Researcher: The target is a Cellvibrionaceae HAD-superfamily hydrolase, subfamily IA, variant 3: MLIIFDCDGVLVDSEKLAAQVFADALAERGLAITAQTCFSVFKGHTLANCFEILRTQFAFEVPPDFAQQLDIKTKHAFTHNLKPVAGVRELLADLVKRGVPFCVASNGGHDKIAHSLTVTGLIKYFPENRFSAEDVARGKPAPDLFVYAAEAMGVPVEFARVIEDSYTGLKAARAAGIKSFFYGASSKECDQLEAIQFDNMALLPGLL

The starting design is a 73-residue minibinder: SVSVERLRRIARALLRIKRSLLDIFAAFPETPAMREKRRLYRQIMAMKRAKRVEDLTEGELREVYRLARQLYG

Backbone model:
Amino acid sequence: MLIIFDCDGVLVDSEKLAAQVFADALAERGLAITAQTCFSVFKGHTLANCFEILRTQFAFEVPPDFAQQLDIKTKHAFTHNLKPVAGVRELLADLVKRGVPFCVASNGGHDKIAHSLTVTGLIKYFPENRFSAEDVARGKPAPDLFVYAAEAMGVPVEFARVIEDSYTGLKAARAAGIKSFFYGASSKECDQLEAIQFDNMALLPGLL
Amino acid sequence: SVSVERLRRIARALLRIKRSLLDIFAAFPETPAMREKRRLYRQIMAMKRAKRVEDLTEGELREVYRLARQLYG
Repeated sequence: MLIIFDCDGVLVDSEKLAAQVFADALAERGLAITAQTCFSVFKGHTLANCFEILRTQFAFEVPPDFAQQLDIKTKHAFTHNLKPVAGVRELLADLVKRGVPFCVASNGGHDKIAHSLTVTGLIKYFPENRFSAEDVARGKPAPDLFVYAAEAMGVPVEFARVIEDSYTGLKAARAAGIKSFFYGASSKECDQLEAIQFDNMALLPGLL
Repeated sequence: SVSVERLRRIARALLRIKRSLLDIFAAFPETPAMREKRRLYRQIMAMKRAKRVEDLTEGELREVYRLARQLYG
């Protein structure tokens, strides 16, 4: 089989780091909530929706410069502190040992993918097997990216598997006719899109 | 069982292989599993060069599918 990994939230722990940066920025402005609470409350929302939640549920007046300052802090943190998702390094090493082909397919640009994999030490597993929405007419949730990745790797979609952490990605996998695995907490979206849920990368080999 | 039309679609996808699956492992020490996958890959490529997909019999299409399952399964 071919394993098609999403990048953000699957290979690199960008969601957790972004939540920490958000919590720190709020604390600097007088709202002390944990990174875990930020992750739980704000994951999957647009920035505008996050600011509305802050106003209505946390009584926090969003400063005029907060969005800009948050963007600067987030870019800096990703450059310096981005970590691989727990268990991913060990998983990729095991896949290499077993001769199981894999790739990364992301809505992010090629430069972002390469940078994220470089700073996390994962780039050695992805010398040329990196695919971006830049390569296709339509990114996720359209099937184009996953179909393209499977074709470029020389693997029929029937033998491909997608590892995703997002509803958008699960929709793309279903549209491509590719079996999918959802990395994250149980959700209704997994059931609706016929994805297999798991929350520990060490479990993935037994599920494949 | 897998339909002849599905078998042809799978065979056409394999004809589009423009890069060796072996290249993603080139930076790593060869394992017995990698060696076996290289053997299967070469066998599939030999069949690809021998005939057009349109000219494959049902028996030949089922052999391609069997090899693909060994390679990717």

Where do they meet?

Modeller: Binder helices 1 and 4 lie against target residues G154 to F159, with helix 4 also reaching M1. Helices 2 and 3 cover the target stretch from V96 to P101. All structures and effects here are predicted rather than measured, and real binding may differ.

Researcher: Take that design as the template. R to F at position 69: good idea or bad idea for binding?

Modeller: Bad idea; predicted binding drops. In helix 4, R69 rests against target F159. Phenylalanine might seem a natural partner for that ring, but the variant has no reliable placement.

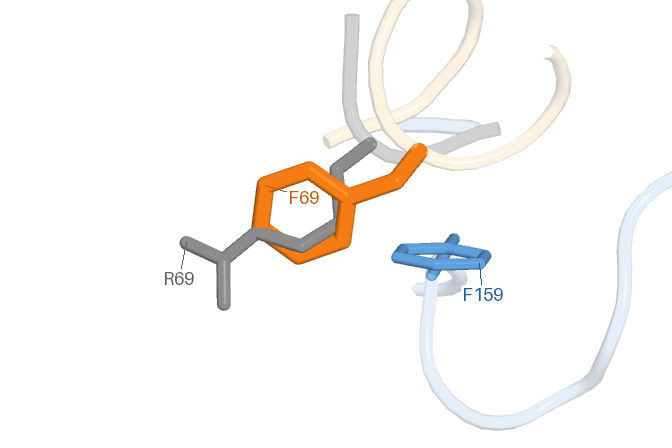
R to F at position 69 near target F159, with the old side chain gray, the new one orange and target residues blue. In every panel, a dashed line is a polar contact in that particular model; the text follows the consensus of the predictions, so the two can differ.

Researcher: Does A to V at position 13 do anything to binding at all?

Modeller: Yes, it strengthens predicted binding and enters the template. This helix 1 alanine touches target P156, while valine also reaches V155, probably filling nonpolar space. Binder Y72 trades packing on target P156 for M1.

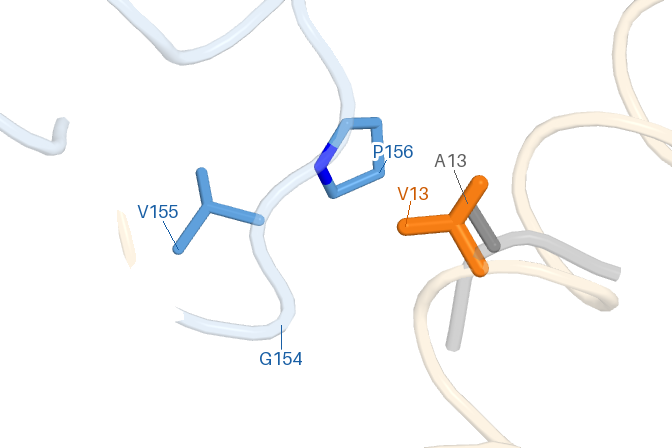
A to V at position 13, with target G154, V155 and P156.

Researcher: Would I to R at position 24 bind less well than the template?

Modeller: Yes, far less well in the prediction. From helix 2, I24 contacts target P101, N129 and M153. Arginine leaves the docking uncertain, perhaps because its charge suits this largely nonpolar patch poorly.

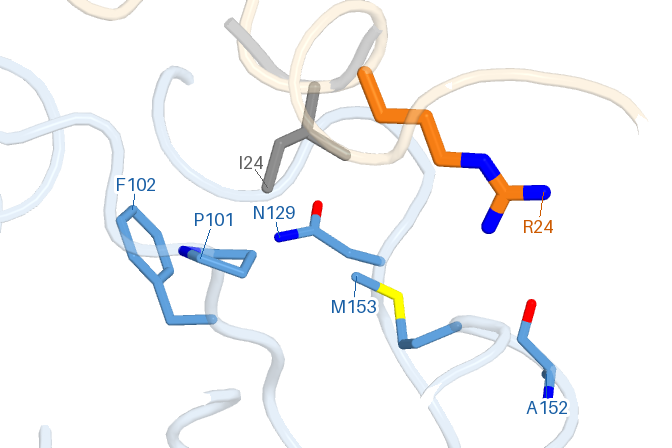
I to R at position 24, overlaid on the earlier pose, with target P101, N129 and M153.

Researcher: L to H at position 14: good idea or bad?

Modeller: Bad; expected binding falls sharply. L14, in helix 1, lies against target P156. No dependable pose emerges with histidine, which may be too polar for the proline ring.

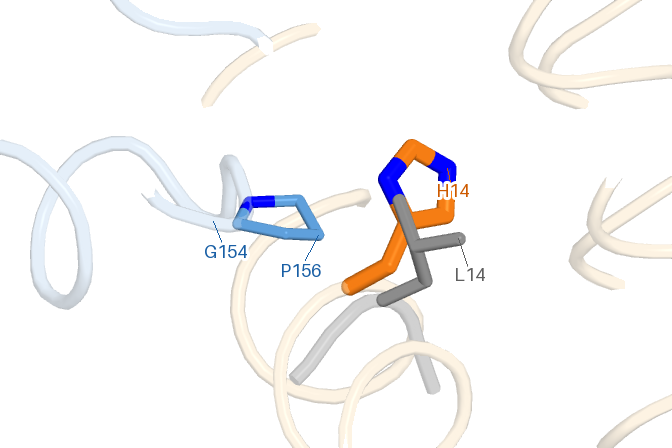
L to H at position 14, overlaid on the earlier pose, with target G154 and P156.

Researcher: Does F to V at position 28 affect binding?

Modeller: Yes, it greatly weakens predicted binding. From its loop, F28 spans target V96, K124 and Y125. The valine variant cannot be placed confidently, suggesting that this template needs the ring's reach.

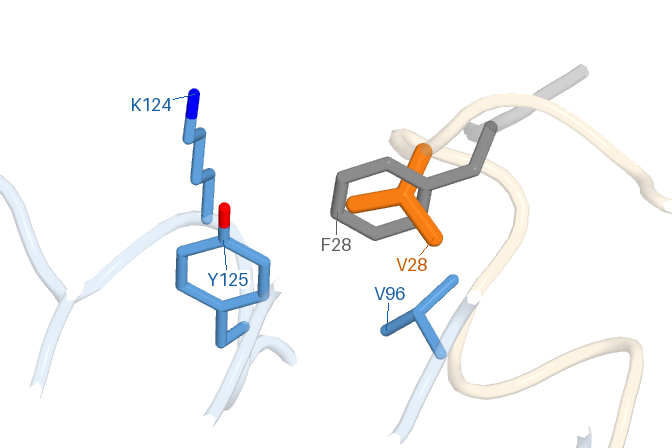
F to V at position 28, with target V96, K124 and Y125.

Researcher: Would F to L at position 25 bind less well?

Modeller: Yes, much less well, as modelled. F25 in helix 2 covers target V96 and G99 through F102. Leucine gives no trustworthy pose, so hydrophobicity alone apparently cannot replace the broad ring.

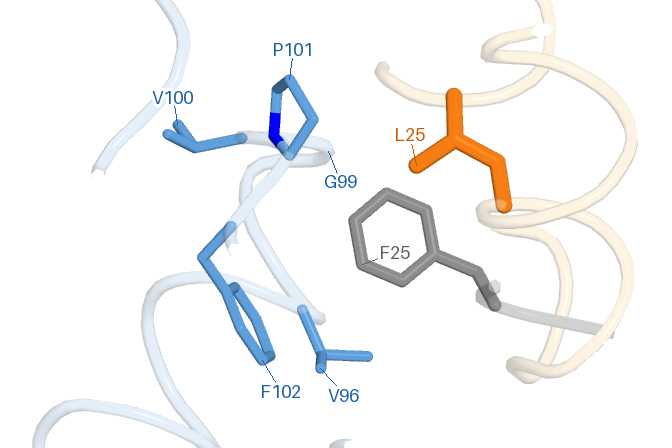
F to L at position 25, with target V96 and G99 through F102.

Researcher: Is I to A at position 17 a good idea or a bad one?

Modeller: Good; predicted affinity rises greatly, and the template takes the mutation. In the loop after helix 1, isoleucine presses on target G154, which alanine only grazes. The branched side chain may have crowded the target or strained the loop.

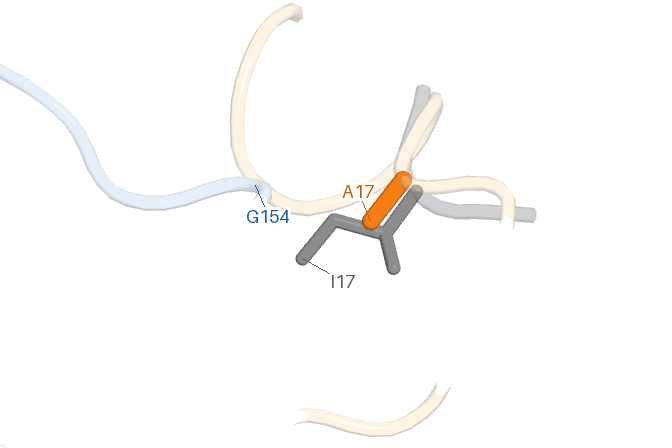
I to A at position 17, with target G154.

Researcher: Does V to Q at position 13 change anything?

Modeller: Yes, it weakens computed binding. Valine now meets target G154, V155 and P156, whereas glutamine keeps only P156. A long polar chain seems to fit less snugly.

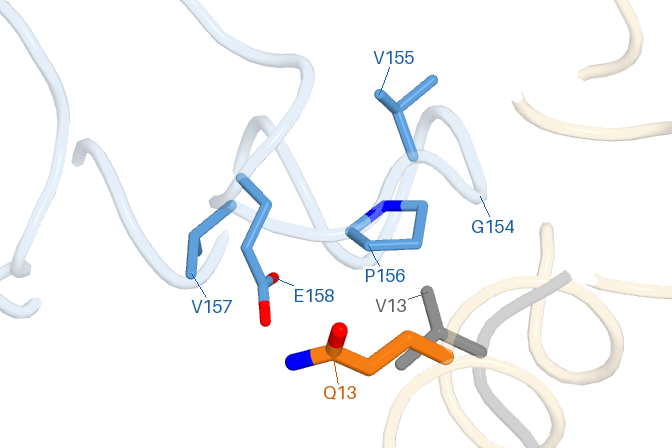
V to Q at position 13, with target G154 through E158.

Researcher: Would A to E at position 68 bind less well?

Modeller: Yes, that is the prediction. A68 in helix 4 sits against target F159, but glutamate hardly reaches it, plausibly because a carboxylate suits an aromatic face poorly. Among other shifts, binder L14 moves from target P156 to G154.

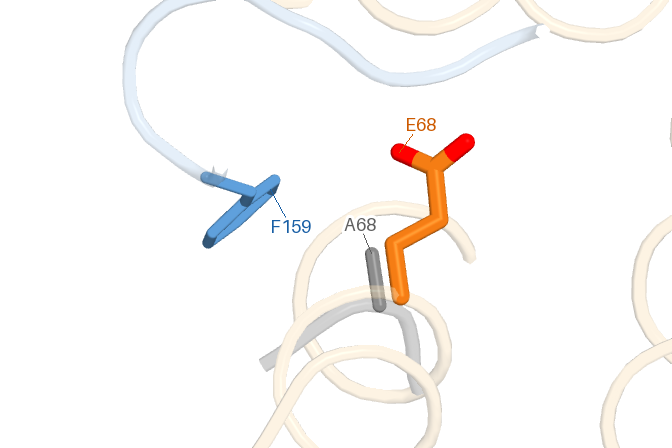
A to E at position 68, with target F159.

Researcher: A to E at position 17: good or bad?

Modeller: Neither, really. Predicted binding holds steady, and the template keeps alanine. Its faint touch on target G154 gives way to no lasting contact, so that touch appears dispensable.

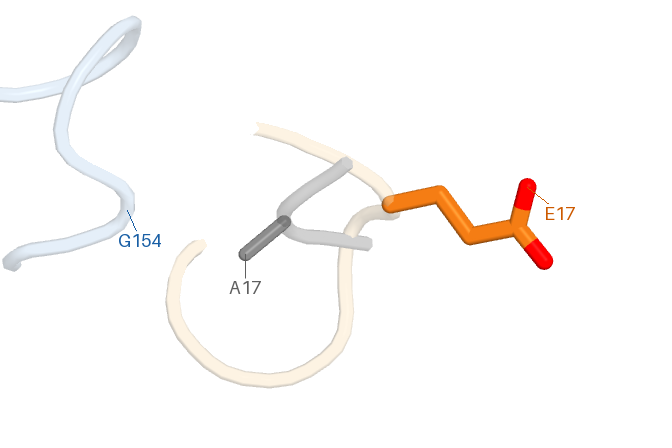
A to E at position 17, with target G154.

Researcher: Does Y to Q at position 65 matter for binding?

Modeller: Yes, modelled binding weakens. Y65 in helix 4 leans on target F159, while glutamine finds no stable partner. New contacts from binder V13 to target E151 and binder I24 to target F102 apparently cannot offset the lost aromatic packing.

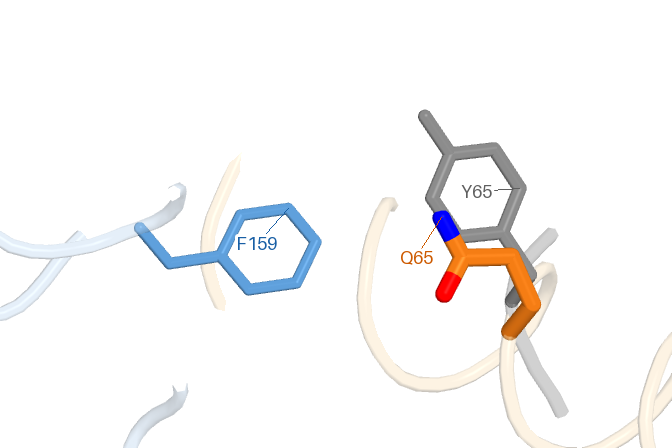
Y to Q at position 65, with target F159.

Researcher: Would F to Y at position 28 bind less well than the template?

Modeller: Yes, it is expected to. Tyrosine keeps target V96, exchanges Y125 for G99 and hydrogen-bonds to the V100 backbone. However, binder F25 loses target V96, and binder T31 loses its hydrogen bond and packing with target K97. Accommodating the hydroxyl may cost more than it gains.

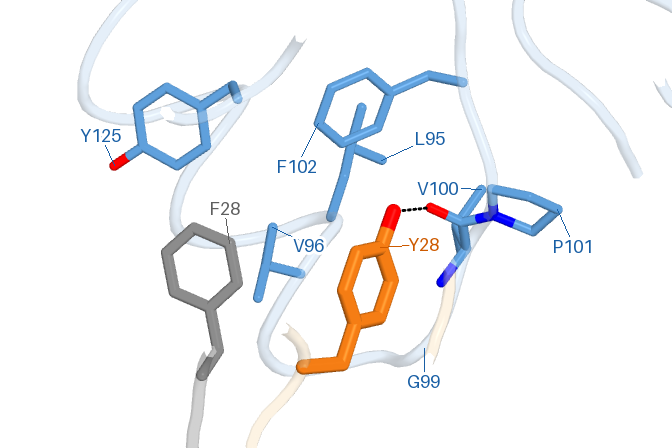
F to Y at position 28, with target V96, G99, V100 and Y125.

Researcher: V to M at position 13: good idea or bad?

Modeller: Bad; computed binding drops. Methionine keeps target P156 and reaches E151 but gives up G154 and V155, and binder R9 loses its salt bridge to target E158. As with glutamine, length may be the problem.

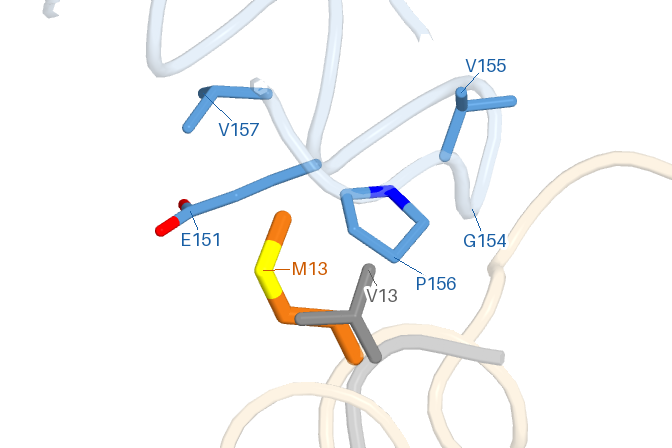
V to M at position 13, with target E151 and G154 through V157.

Researcher: Does Y to A at position 72 do anything?

Modeller: Yes, it severely weakens predicted binding. Y72 in helix 4 nestles against target M1, V155 and F159, with a backbone-to-backbone hydrogen bond to M1. Alanine could in principle keep that bond, yet yields no convincing pose, which points to the side chain's importance.

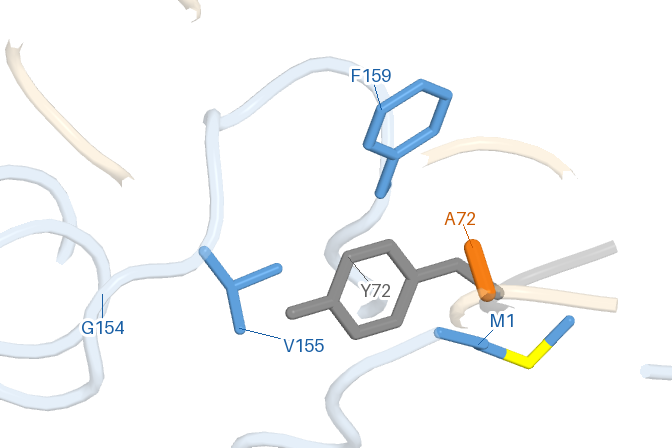
Y to A at position 72, with target M1, V155 and F159.

Researcher: Would L to P at position 21 bind less well?

Modeller: No, it is predicted to bind far better, and becomes the template. Leucine by now touches only target P101, while proline adds M153 and V155. Binder R19 gains a salt bridge to target E128, and binder L22 and I24 pick up target P101 and F102, respectively. Proline is often tolerated near a helix's start, and may settle helix 2 against the target.

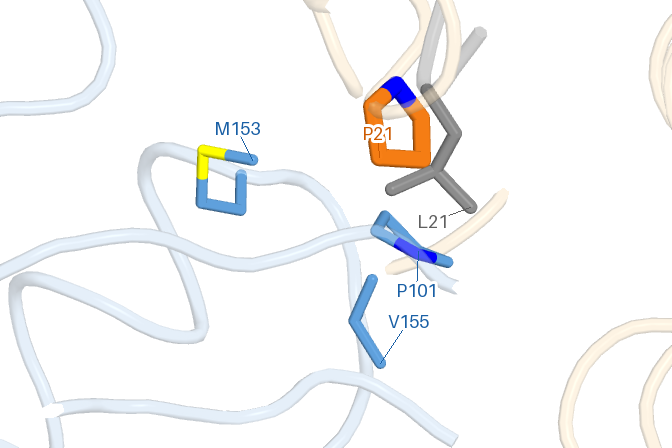
L to P at position 21, with target P101, M153 and V155.

Researcher: On this template, is F to V at position 28 good or bad?

Modeller: Neither; expected binding is about the same, and phenylalanine stays. Valine retains target V96 but loses Y125. The same mutation was very costly before, so A17 and P21 may reduce reliance on this loop, though no trial separates their roles in that.

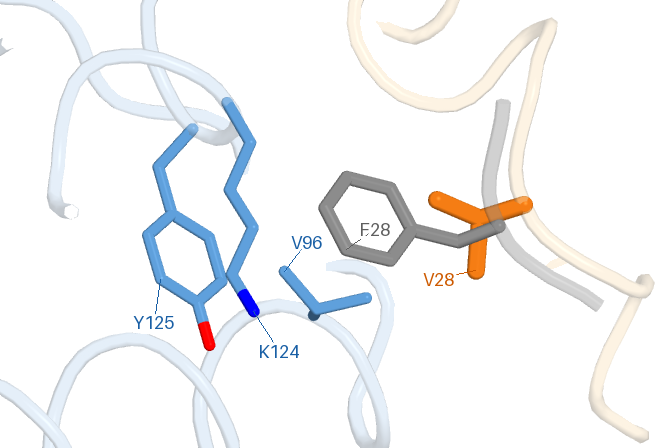
F to V at position 28, with target V96, K124 and Y125.

Researcher: Does Y to V at position 72 alter binding?

Modeller: Yes, predicted binding weakens. Valine still touches target M1 and F159 but loses V155 and the backbone hydrogen bond, probably for want of the ring's bulk. Binder K37 also loses its hydrogen bond to the target R98 backbone.

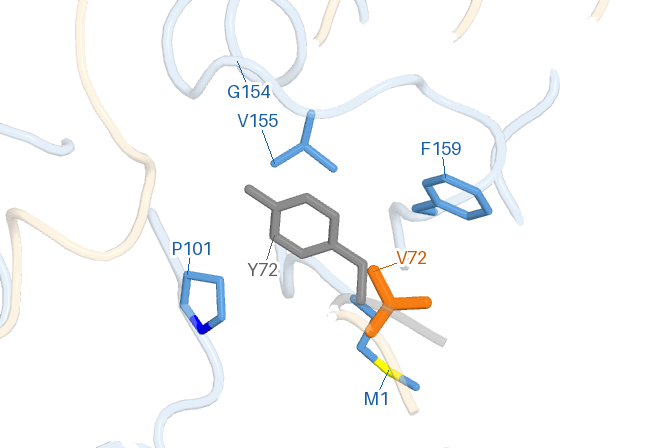
Y to V at position 72, with target M1, V155 and F159.

Researcher: Which design ranks best overall?

Modeller: The one carrying V13, A17 and P21, predicted to bind far better than the start: SVSVERLRRIARVLLRAKRSPLDIFAAFPETPAMREKRRLYRQIMAMKRAKRVEDLTEGELREVYRLARQLYG

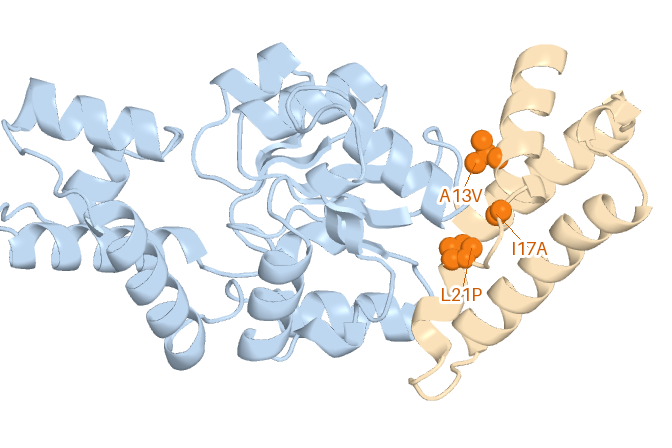
The final complex, with the target pale blue, the binder pale orange and side chains that differ from the start as orange spheres.

Researcher: What does this target want from a binder?

Modeller: The predictions favor closely fitted nonpolar side chains. Around target P101, that means binder P21, I24 and an aromatic F25. Against target P156, they favor compact V13 and hydrophobic L14, and around target F159, aromatic Y65 and Y72, small A68 and arginine at 69. Binder R9 and R19 add salt bridges, though no trial mutates them.

They disfavor isoleucine at binder position 17, long chains at 13, histidine at 14, arginine at 24, glutamate at 68, and removing the rings at 25, 65 or 72. At 28, phenylalanine is the safest choice: tyrosine fares worse, and whether valine is tolerated depends on the rest of the binder.